Target, an archaeal carboxymuconolactone decarboxylase family protein: MGELYDKEYKEGTKKFLDETKEAAEAYKQYQKALSDTSPFDKKTNELIMVAVSAALQCDYCIETHSKRAKLAGATDKEIAFAVHLAASVKHGATVSYGVKAL

Starting nanobody (VHH): QVQLVESGGGLVQAGDSLRLACAASGITSILRYMGWFRQAPGKEREYIARIDILDDDTYYADSVKGRYTISRDNAKNTAYLQMNSLKPEDTANYYCAAQLDYGGGDEEEDFDYWGQGTQVTVSS

In silico complex, binder last:
């Protein structure tokens, strides 16, 4: 299985950002600000991002943030639990919406 | 903040090998690439290599032609540049640099953080 970040994907992303340099630069500044000012330690920050990635079903996001969580010392148990918390929110959202079918 | 600190520079003789290290500290979980540039006296800063710290994909400038190898150690937040068969032309100040970005690139403007540099001098 290829990584989600194969070289073709990385080249395409670079081209996209080059075509939108002002927006790309503003986004980098936003990312730096989040990282510099986060009240969470690195591991907690990335576990939250894993949960959001799972809820959004973003393949690229979950690959990135699970790797960063592990680099920050997250265990498989902690990662799995973050996903369960996202699933709990999605369950609530689905049931709440599903009431409309009644 | 991310800080990059290079080490391993020095004076060597032509034909020698040298290994540079770049230790990253601070909020390093936001980094995507670590890499190396060099600047010889009177010349512009030159891209050498970068490594994707999430999947270990490596990228090299043509100018180093298989003499240089970039690697890293996940546990230590450290990137390495192995330089073999050194020539006097390799004399330069070597800079560690890092990127936040998704797709990466090999121009100075693509790198968001920079070290102070470490001098490598190759005598003939």
């Amino acid at each position: 299985m290829g990584e989600l970040y194969d070289k073709e994907y990385k080249e395409g992303t670079k081209k996209f950002l080059d075509e939108t340099k002002e927006a790309a630069e503003a986004y980098k500044q936003y990312q730096k600000a989040l990282s510099d000012t986060s009240p969470f330690d690195k591991k907690t920050n990335e576990l939250i991002m894993v949960a959001v990635s799972a809820a959004l079903q973003c393949d690229y996001c979950i690959e990135t943030h699970s790797k960063r969580a592990k680099l920050a010392g997250a265990t498989d148990k902690e990662i799995a639990f973050a996903v369960h918390l996202a699933a709990s929110v999605k369950h609530g959202a689905t049931v709440s919406y599903g009431v409309k079918a009644l | 903040q991310v800080q990059l600190v290079e080490s391993g520079g020095g004076l060597v003789q032509a034909g020698d090998s040298l290994r540079l290290a770049c230790a990253a500290s601070g909020i390093t979980s936001i980094l995507r690439y670590m890499g190396w540039f060099r600047q010889a006296p009177g010349k512009e800063r030159e891209y050498i290599a970068r490594i994707d710290i999430l999947d270990d994909d490596t990228y090299y400038a043509d100018s180093v032609k298989g003499r240089y190898t970039i690697s890293r150690d996940n546990a230590k937040n450290t990137a390495y540049l192995q330089m073999n068969s050194l020539k006097p032309e390799d004399t330069a100040n070597y800079y560690c640099a890092a990127q936040l970005d998704y797709g990466g690139g090999d121009e100075e403007e693509d790198f968001d953080y920079w070290g102070q540099g470490t001098q490598v001098t190759v005598s003939s």

The site was mostly helical and rich in basic side chains, including target K10, K14, K28, K32, K67 and R68. The nanobody's CDR1 initially lay against target S35 and R68, CDR2 reached K10 and the T64 to R68 stretch, and CDR3 met Y27, K28 and K32.

All structures and effects on binding described here came from computation, and none was measured. Residues are numbered sequentially along each chain, without an antibody numbering scheme. Replacements were always in the nanobody, and each mutant was made from and compared with the reference, the best design up to that point.

## Mutant 1: CDR2

D57E left the modelled interaction essentially unchanged. Aspartate and glutamate both formed a salt bridge with target K10, suggesting that this flexible lysine could accommodate either length of acid. Binder L100 lost its packing against target K32 at no evident cost. The starting design remained the reference.

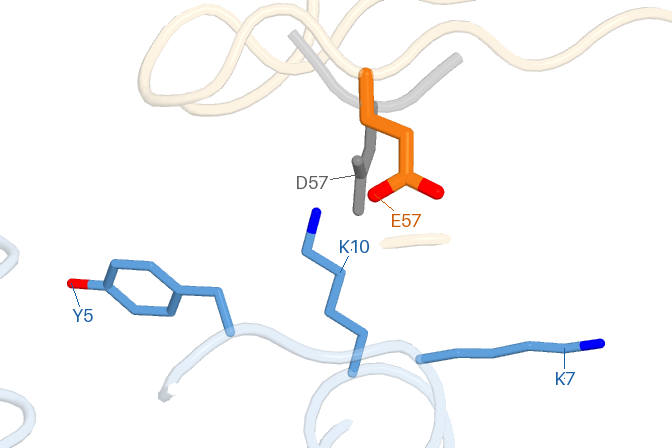
D57E is shown near target Y5, K7 and K10, with the old side chain gray, the new one orange and target residues blue. Throughout, dashed lines are the polar contacts of just the one model drawn; the text goes by what most predictions agree on, which may be fewer bonds.

## Mutant 2: CDR3

Y102W+D112G produced a predicted loss. Binder Y102 had packed against target Y27, while D112 had formed salt bridges with target K28 and K32. Glycine offers no charge and tryptophan needs more room, but the mutant could not be placed reliably, so neither explanation could be checked.

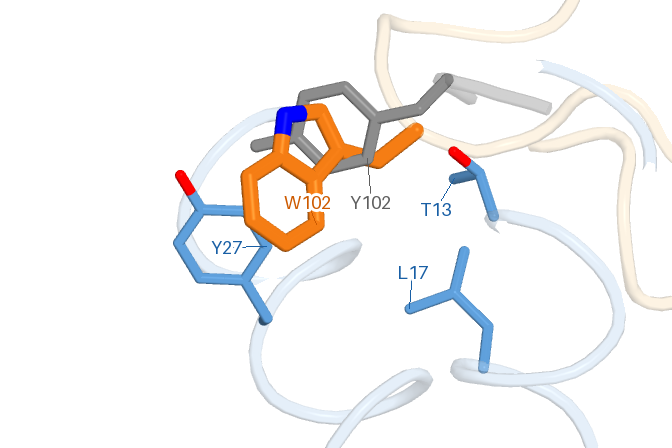
Y102W is shown with target T13, L17 and Y27.

## Mutant 3: CDR1 and CDR2

With L31F+L54E, the modelled interaction got weaker. The backbone of binder L31 had hydrogen-bonded to target R68, and L54 had rested against target T64, K67 and R68. No dependable model of the complex emerged. Position 54 may have preferred a nonpolar group even among basic neighbours, though L31F could equally have been responsible.

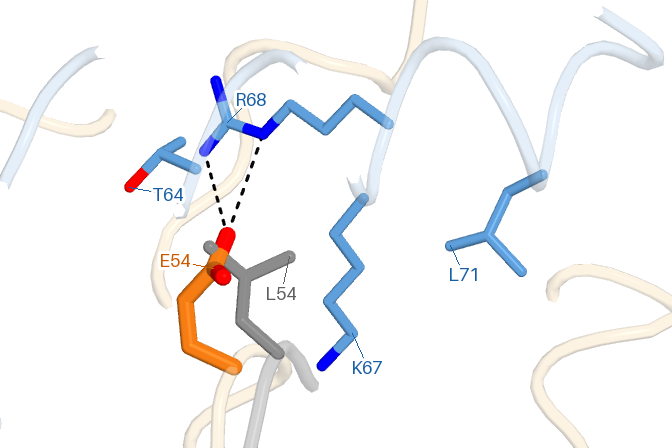
L54E appears beside target T64, K67, R68 and L71.

## Mutant 4: CDR2

L54I+D55N led to a predicted loss, with the binding geometry left uncertain. Isoleucine branches closer to the backbone than leucine and may have fitted differently against target T64, K67 and R68. Asparagine lacks the charge that had paired binder D55 with target K10, so even these conservative replacements altered useful properties.

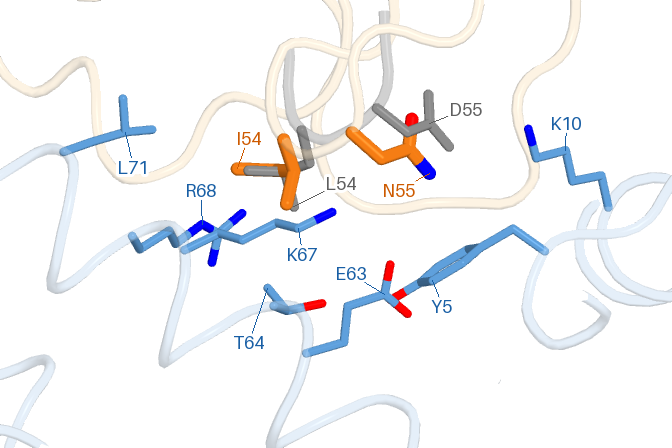
L54I+D55N is drawn among target residues including K10, T64, K67 and R68.

## Mutant 5: CDR1

R32D made the modelled interaction stronger. The arginine had sat close to target K10, positive against positive, whereas the aspartate formed a salt bridge with target R68. Binder D52 and L54 also gained packing against target Y5, and D52 hydrogen-bonded to it. Exchanging a repulsion for an attraction probably explained the gain, and this mutant became the reference.

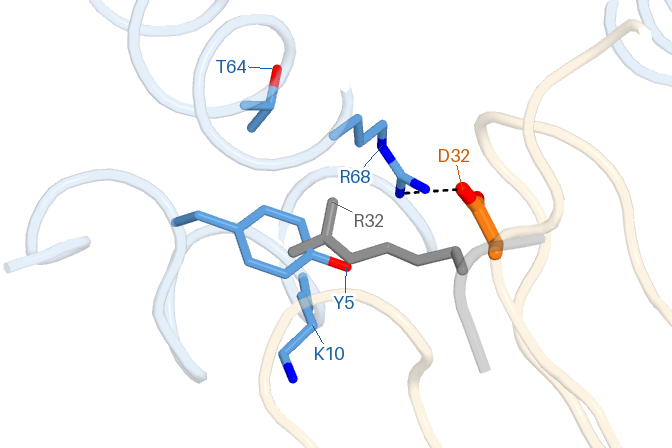
R32D is shown with target Y5, K10, T64 and R68.

## Mutant 6: CDR3

L100F+D112W brought no clear predicted gain or loss. Packing by binder residue 100 moved from target Q31 and K32 to K28 and K32. Tryptophan gave up the aspartate's salt bridge with target K28 and lay against K28, Q29 and K32, while binder D101 took over pairing with K28. These exchanges may have balanced out, and neither replacement was kept.

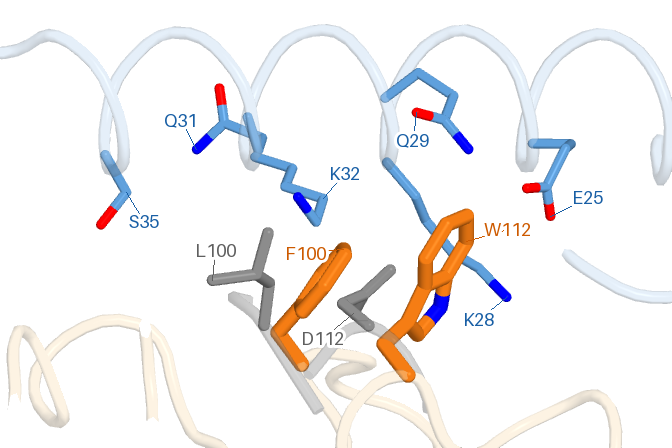
L100F+D112W appears with target residues including K28, Q29, Q31 and K32.

## Mutant 7: CDR1 and CDR3

S29R+D112W gave a predicted gain. Serine had only grazed target S35 and K42, but the longer arginine hydrogen-bonded to target Q31. W112 again traded a salt bridge for packing, here against target K28, Q31 and K32. Binder I30 gained contact with target L71 and A72, and framework N77 hydrogen-bonded to target K42.

Since D112W had brought no gain alongside L100F, R29 was the likelier contributor, although it was not tested alone. Both replacements entered the reference.

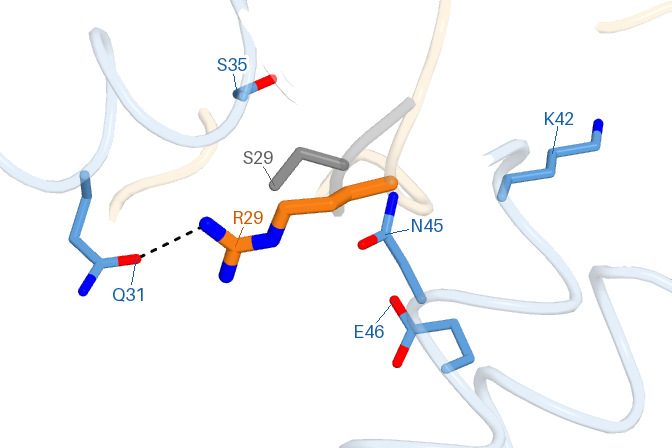
S29R is shown near target Q31, S35, K42, N45 and E46.

## Mutant 8: CDR1 and CDR3

After R29E+L100Q, the modelled interaction was much weaker. Glutamate lost the hydrogen bond to target Q31 and lay against K42 and A72 instead. Binder Q100 hydrogen-bonded to target S35 and the Q31 backbone, but the nanobody shifted, and its T28 lost contact with target S35, S38 and N45. The new bonds apparently could not compensate for dislodging CDR1, and the reference stood.

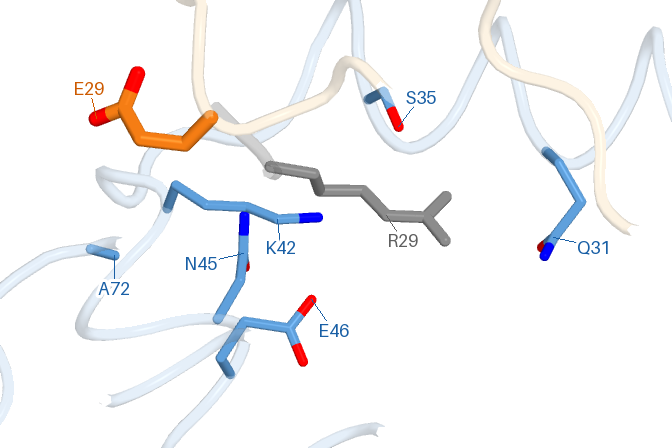
R29E is drawn with target residues including Q31, K42 and A72.

## Mutant 9: CDR3

L100F+E107K made no appreciable difference to the modelled interaction. Phenylalanine packed against target S35, which leucine had only brushed, and binder residue 107 had no stable target contact with either charge. As in mutant 6, a larger nonpolar group at 100 seemed tolerated without being useful. The pair was set aside.

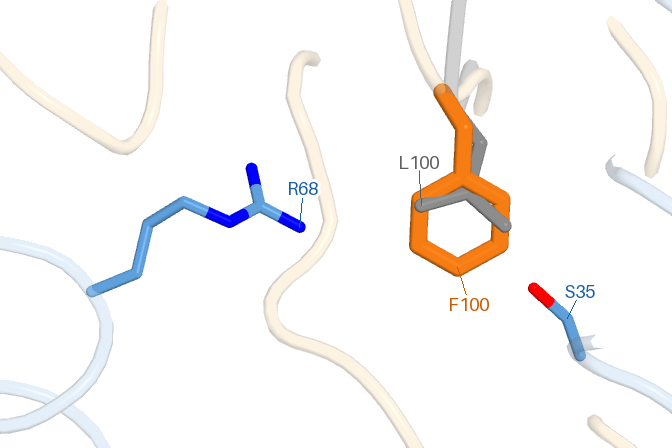
L100F appears beside target S35 and R68.

## Mutant 10: CDR3

A predicted loss followed G104P+Y113F. Proline added packing against target K10 and K14, where glycine had made little contact. Binder F113 still lay against target K32, but without the tyrosine hydroxyl it lost the hydrogen bonds to target S35 and D36. Those missing bonds were a plausible cause, as was stiffening of the loop by proline.

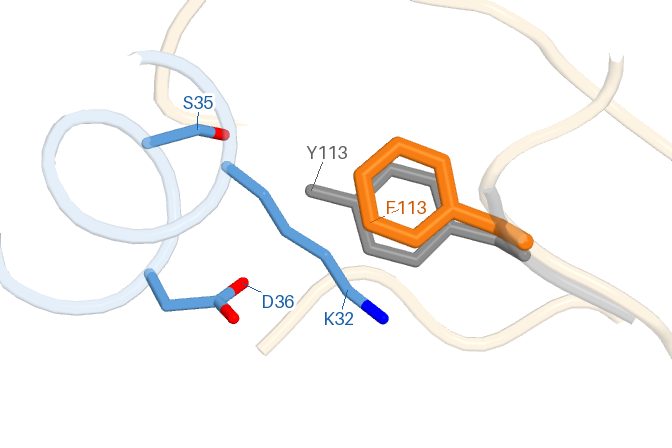
Y113F is shown with target K32, S35 and D36.

## Mutant 11: CDR1 and CDR2

I30F+D52E caused a large predicted loss and yielded no trustworthy pose. Binder I30 had nestled against target R68, L71 and A72, with its backbone hydrogen-bonded to R68. Binder D52 had engaged both target Y5 and K10. Each replacement enlarged a well-connected residue, so crowding at either position was conceivable.

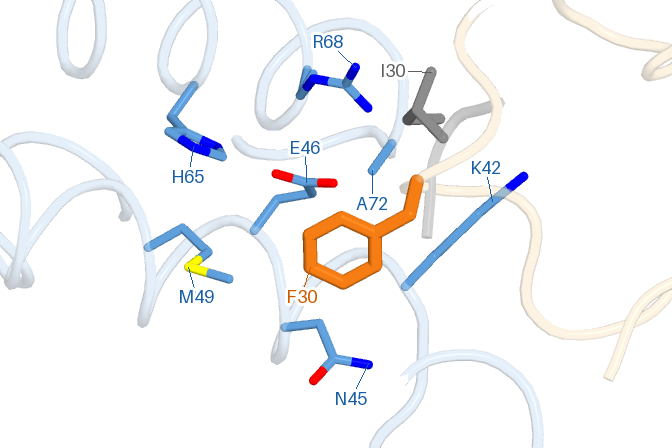
I30F is laid onto the earlier design's pose, among target residues including E46, R68 and A72.

## Mutant 12: CDR1 and CDR3

R29S+D32R+G104F+E109D made the modelled interaction far weaker, and the complex could not be modelled with confidence. The reversions removed the side chains that had bonded to target Q31 and R68, and returned a positive charge to a basic region. That probably mattered, but changes to binder G104, at the fringe of target K14, and E109, whose backbone had bonded to target K28, may have contributed.

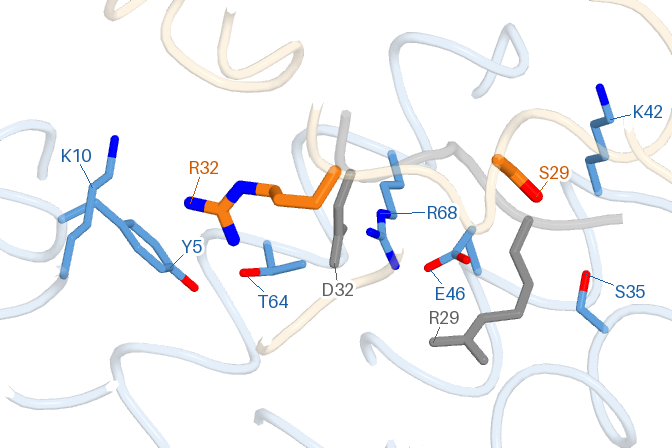
R29S+D32R is drawn with target residues including K10, S35 and R68.

## Mutant 13: CDR3

For G104F+W112E, the result was a predicted loss. Phenylalanine made hardly more contact with target K14 than glycine had. Binder E112 gave up the tryptophan's packing against target K28, Q31 and K32 and formed no salt bridge in return. A complementary charge apparently offered little unless it was positioned to pair, though a cost from F104 could not be excluded.

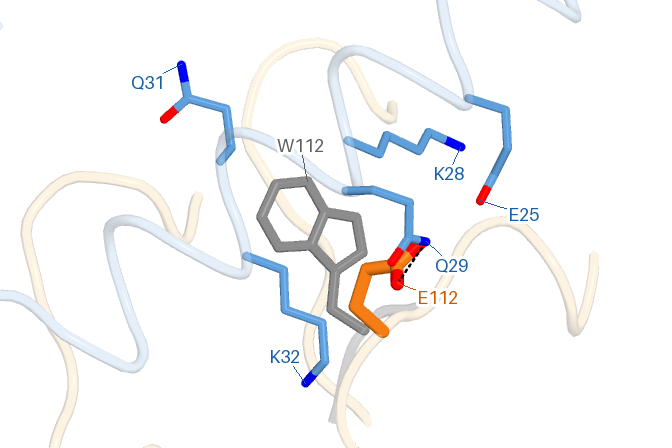
W112E appears near target residues including K28, Q31 and K32.

## Mutant 14: all three CDRs

R29S+D55E+Y59H+G103N resulted in a large predicted loss. Binder S29 lost the hydrogen bond to target Q31. E55 left target K10 for a salt bridge with K67, which also brought it near the like charge of target E63. Binder H59 made no lasting contact, and N103 packed against target T13.

Hydrogen bonds from binder I30 to target R68 and from D52 to target Y5 disappeared too, suggesting that the disturbance had spread through CDR1 and CDR2.

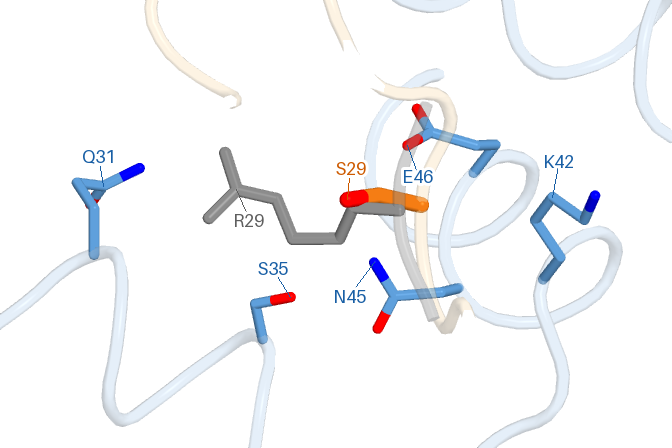
R29S is shown with target Q31, S35, K42, N45 and E46.

## Mutant 15: CDR2 and CDR3

With D52Y+L54A+D55L+W112D, the modelled interaction got much weaker, and no reliable pose remained. Binder D52 and D55 had both paired with target K10, and their replacements were uncharged. Alanine removed most of the side chain that had lain against target Y5, T64 and R68. Stripping CDR2 seemed a likelier cause than exchanging the tryptophan by target K28 for the original aspartate.

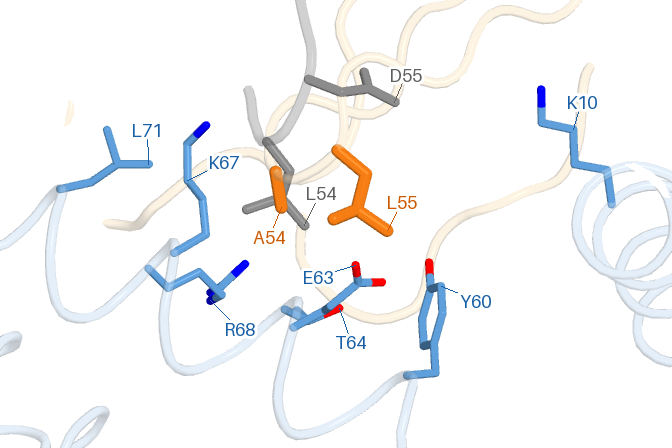
L54A+D55L is drawn among target residues including K10, T64 and R68.

## Mutant 16: all three CDRs

Y33N+D57E+E107K+W112D produced a predicted gain. Binder D112 regained its salt bridge with target K28 and packed against K32, while E57 preserved the pairing with target K10. Binder Y33 had been marginal to target Y5 and K10, and neither N33 nor K107 held a steady contact. Elsewhere, binder L100 settled against target K32 and S35, and I27 against target K42.

The smaller residue at 112 may have made room for L100, but no replacement could be credited individually. All four were carried into the new reference.

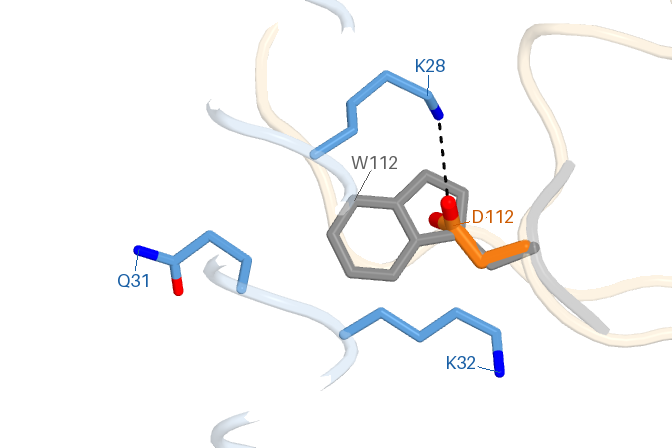
W112D appears with target K28, Q31 and K32.

## Mutant 17: CDR3

The modelled interaction weakened sharply with L100E+D101N+Y102H+D110W. Binder E100 lost the leucine's packing against target Q31, K32 and S35, H102 left target T13 and Y27 for Y5, and residue 101 remained without a stable partner. W110 exchanged the salt bridge with target K14 for broad packing against L17, A24, E25 and K28, plus hydrogen bonds to D18 and K28.

Binder R29 also lost its bond to target Q31. The tryptophan's new contacts evidently did not outweigh the combined disruption, and the reference was retained.

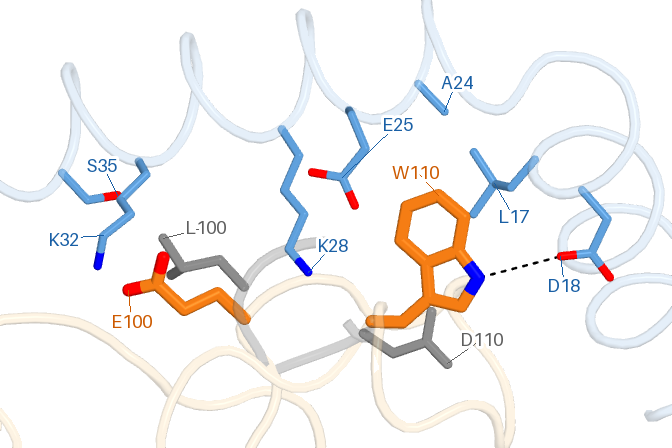
D110W and L100E are shown with target residues including L17, D18, K28 and K32.

## Mutant 18: CDR3

Y102L+G103Y+F111L+D112W gave a predicted loss. Binder L102 no longer packed against target T13 and Y27, Y103 gained contact with target K14 and L17, and L111 lost a marginal contact with target K28. W112 again replaced the K28 salt bridge with packing, while binder L100 lost target K32. Because tryptophan at 112 had been tolerated before, losing Y102 was a reasonable, though unproven, explanation.

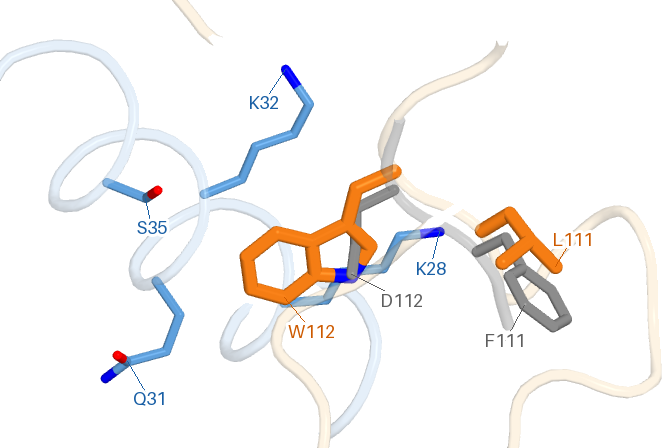
D112W and F111L are drawn beside target K28, Q31, K32 and S35.

## Mutant 19: CDR3

Y113S brought a large predicted loss. Tyrosine had packed against target K32 and hydrogen-bonded to S35 and D36, whereas serine kept none of these contacts. The nanobody shifted, and binder T28 lost its hold on target S35 and S38. Serine also carries a hydroxyl, so the ring was probably needed both to pack and to carry that group to its partners.

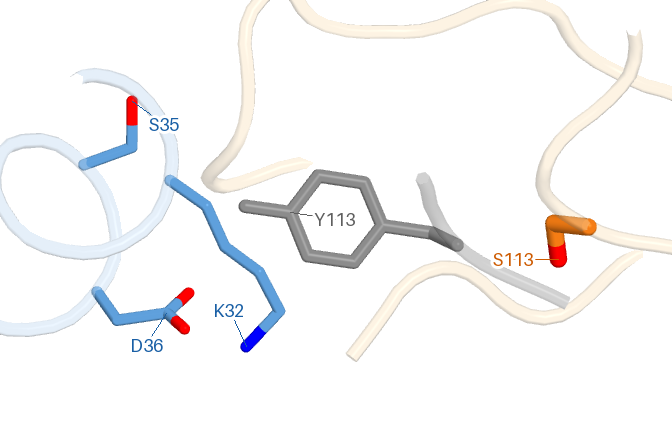
Y113S is shown with target K32, S35 and D36.

## The final design and the target's preferences

Mutant 16 was the best design overall, differing from the start by S29R+R32D+Y33N+D57E+E107K. Its modelled interaction was far stronger than the starting design's, although confidence in the predicted interface was only moderate.

Final sequence: QVQLVESGGGLVQAGDSLRLACAASGITRILDNMGWFRQAPGKEREYIARIDILDDETYYADSVKGRYTISRDNAKNTAYLQMNSLKPEDTANYYCAAQLDYGGGDKEEDFDYWGQGTQVTVSS

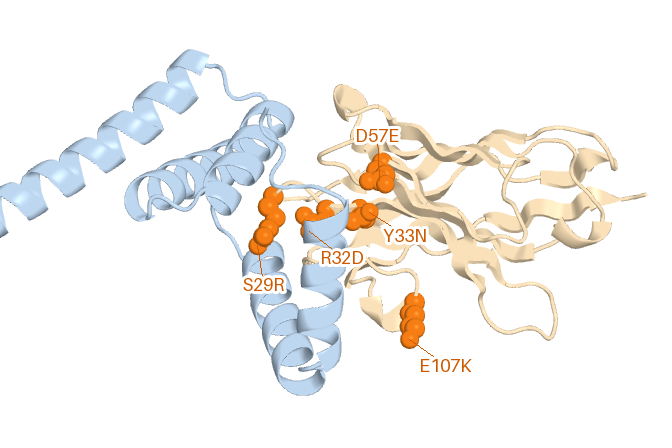
The final complex is shown with the target pale blue, the binder pale orange and side chains that differ from the start as orange spheres.

The predictions favored acids placed to pair with the target's basic residues: binder D32 with target R68, D52, D55 and either acid at 57 with K10, and D110 with K14. At binder position 112, aspartate paired with target K28, and tryptophan was a workable alternative.

They also favored binder Y113 spanning target K32, S35 and D36, and R29 reaching target Q31. Nonpolar packing came from binder I30 against target L71 and A72, L54 against Y5, T64 and R68, leucine or phenylalanine at 100 near K32 and S35, and Y102 against T13 and Y27.

The clearest things to avoid were arginine at binder position 32 and serine at 113, each compared through a single replacement. On evidence from combined replacements only, the predictions also argued against giving up R29 or Y102, enlarging I30 or D52, altering L54 or D55, and putting a polar side chain at 100.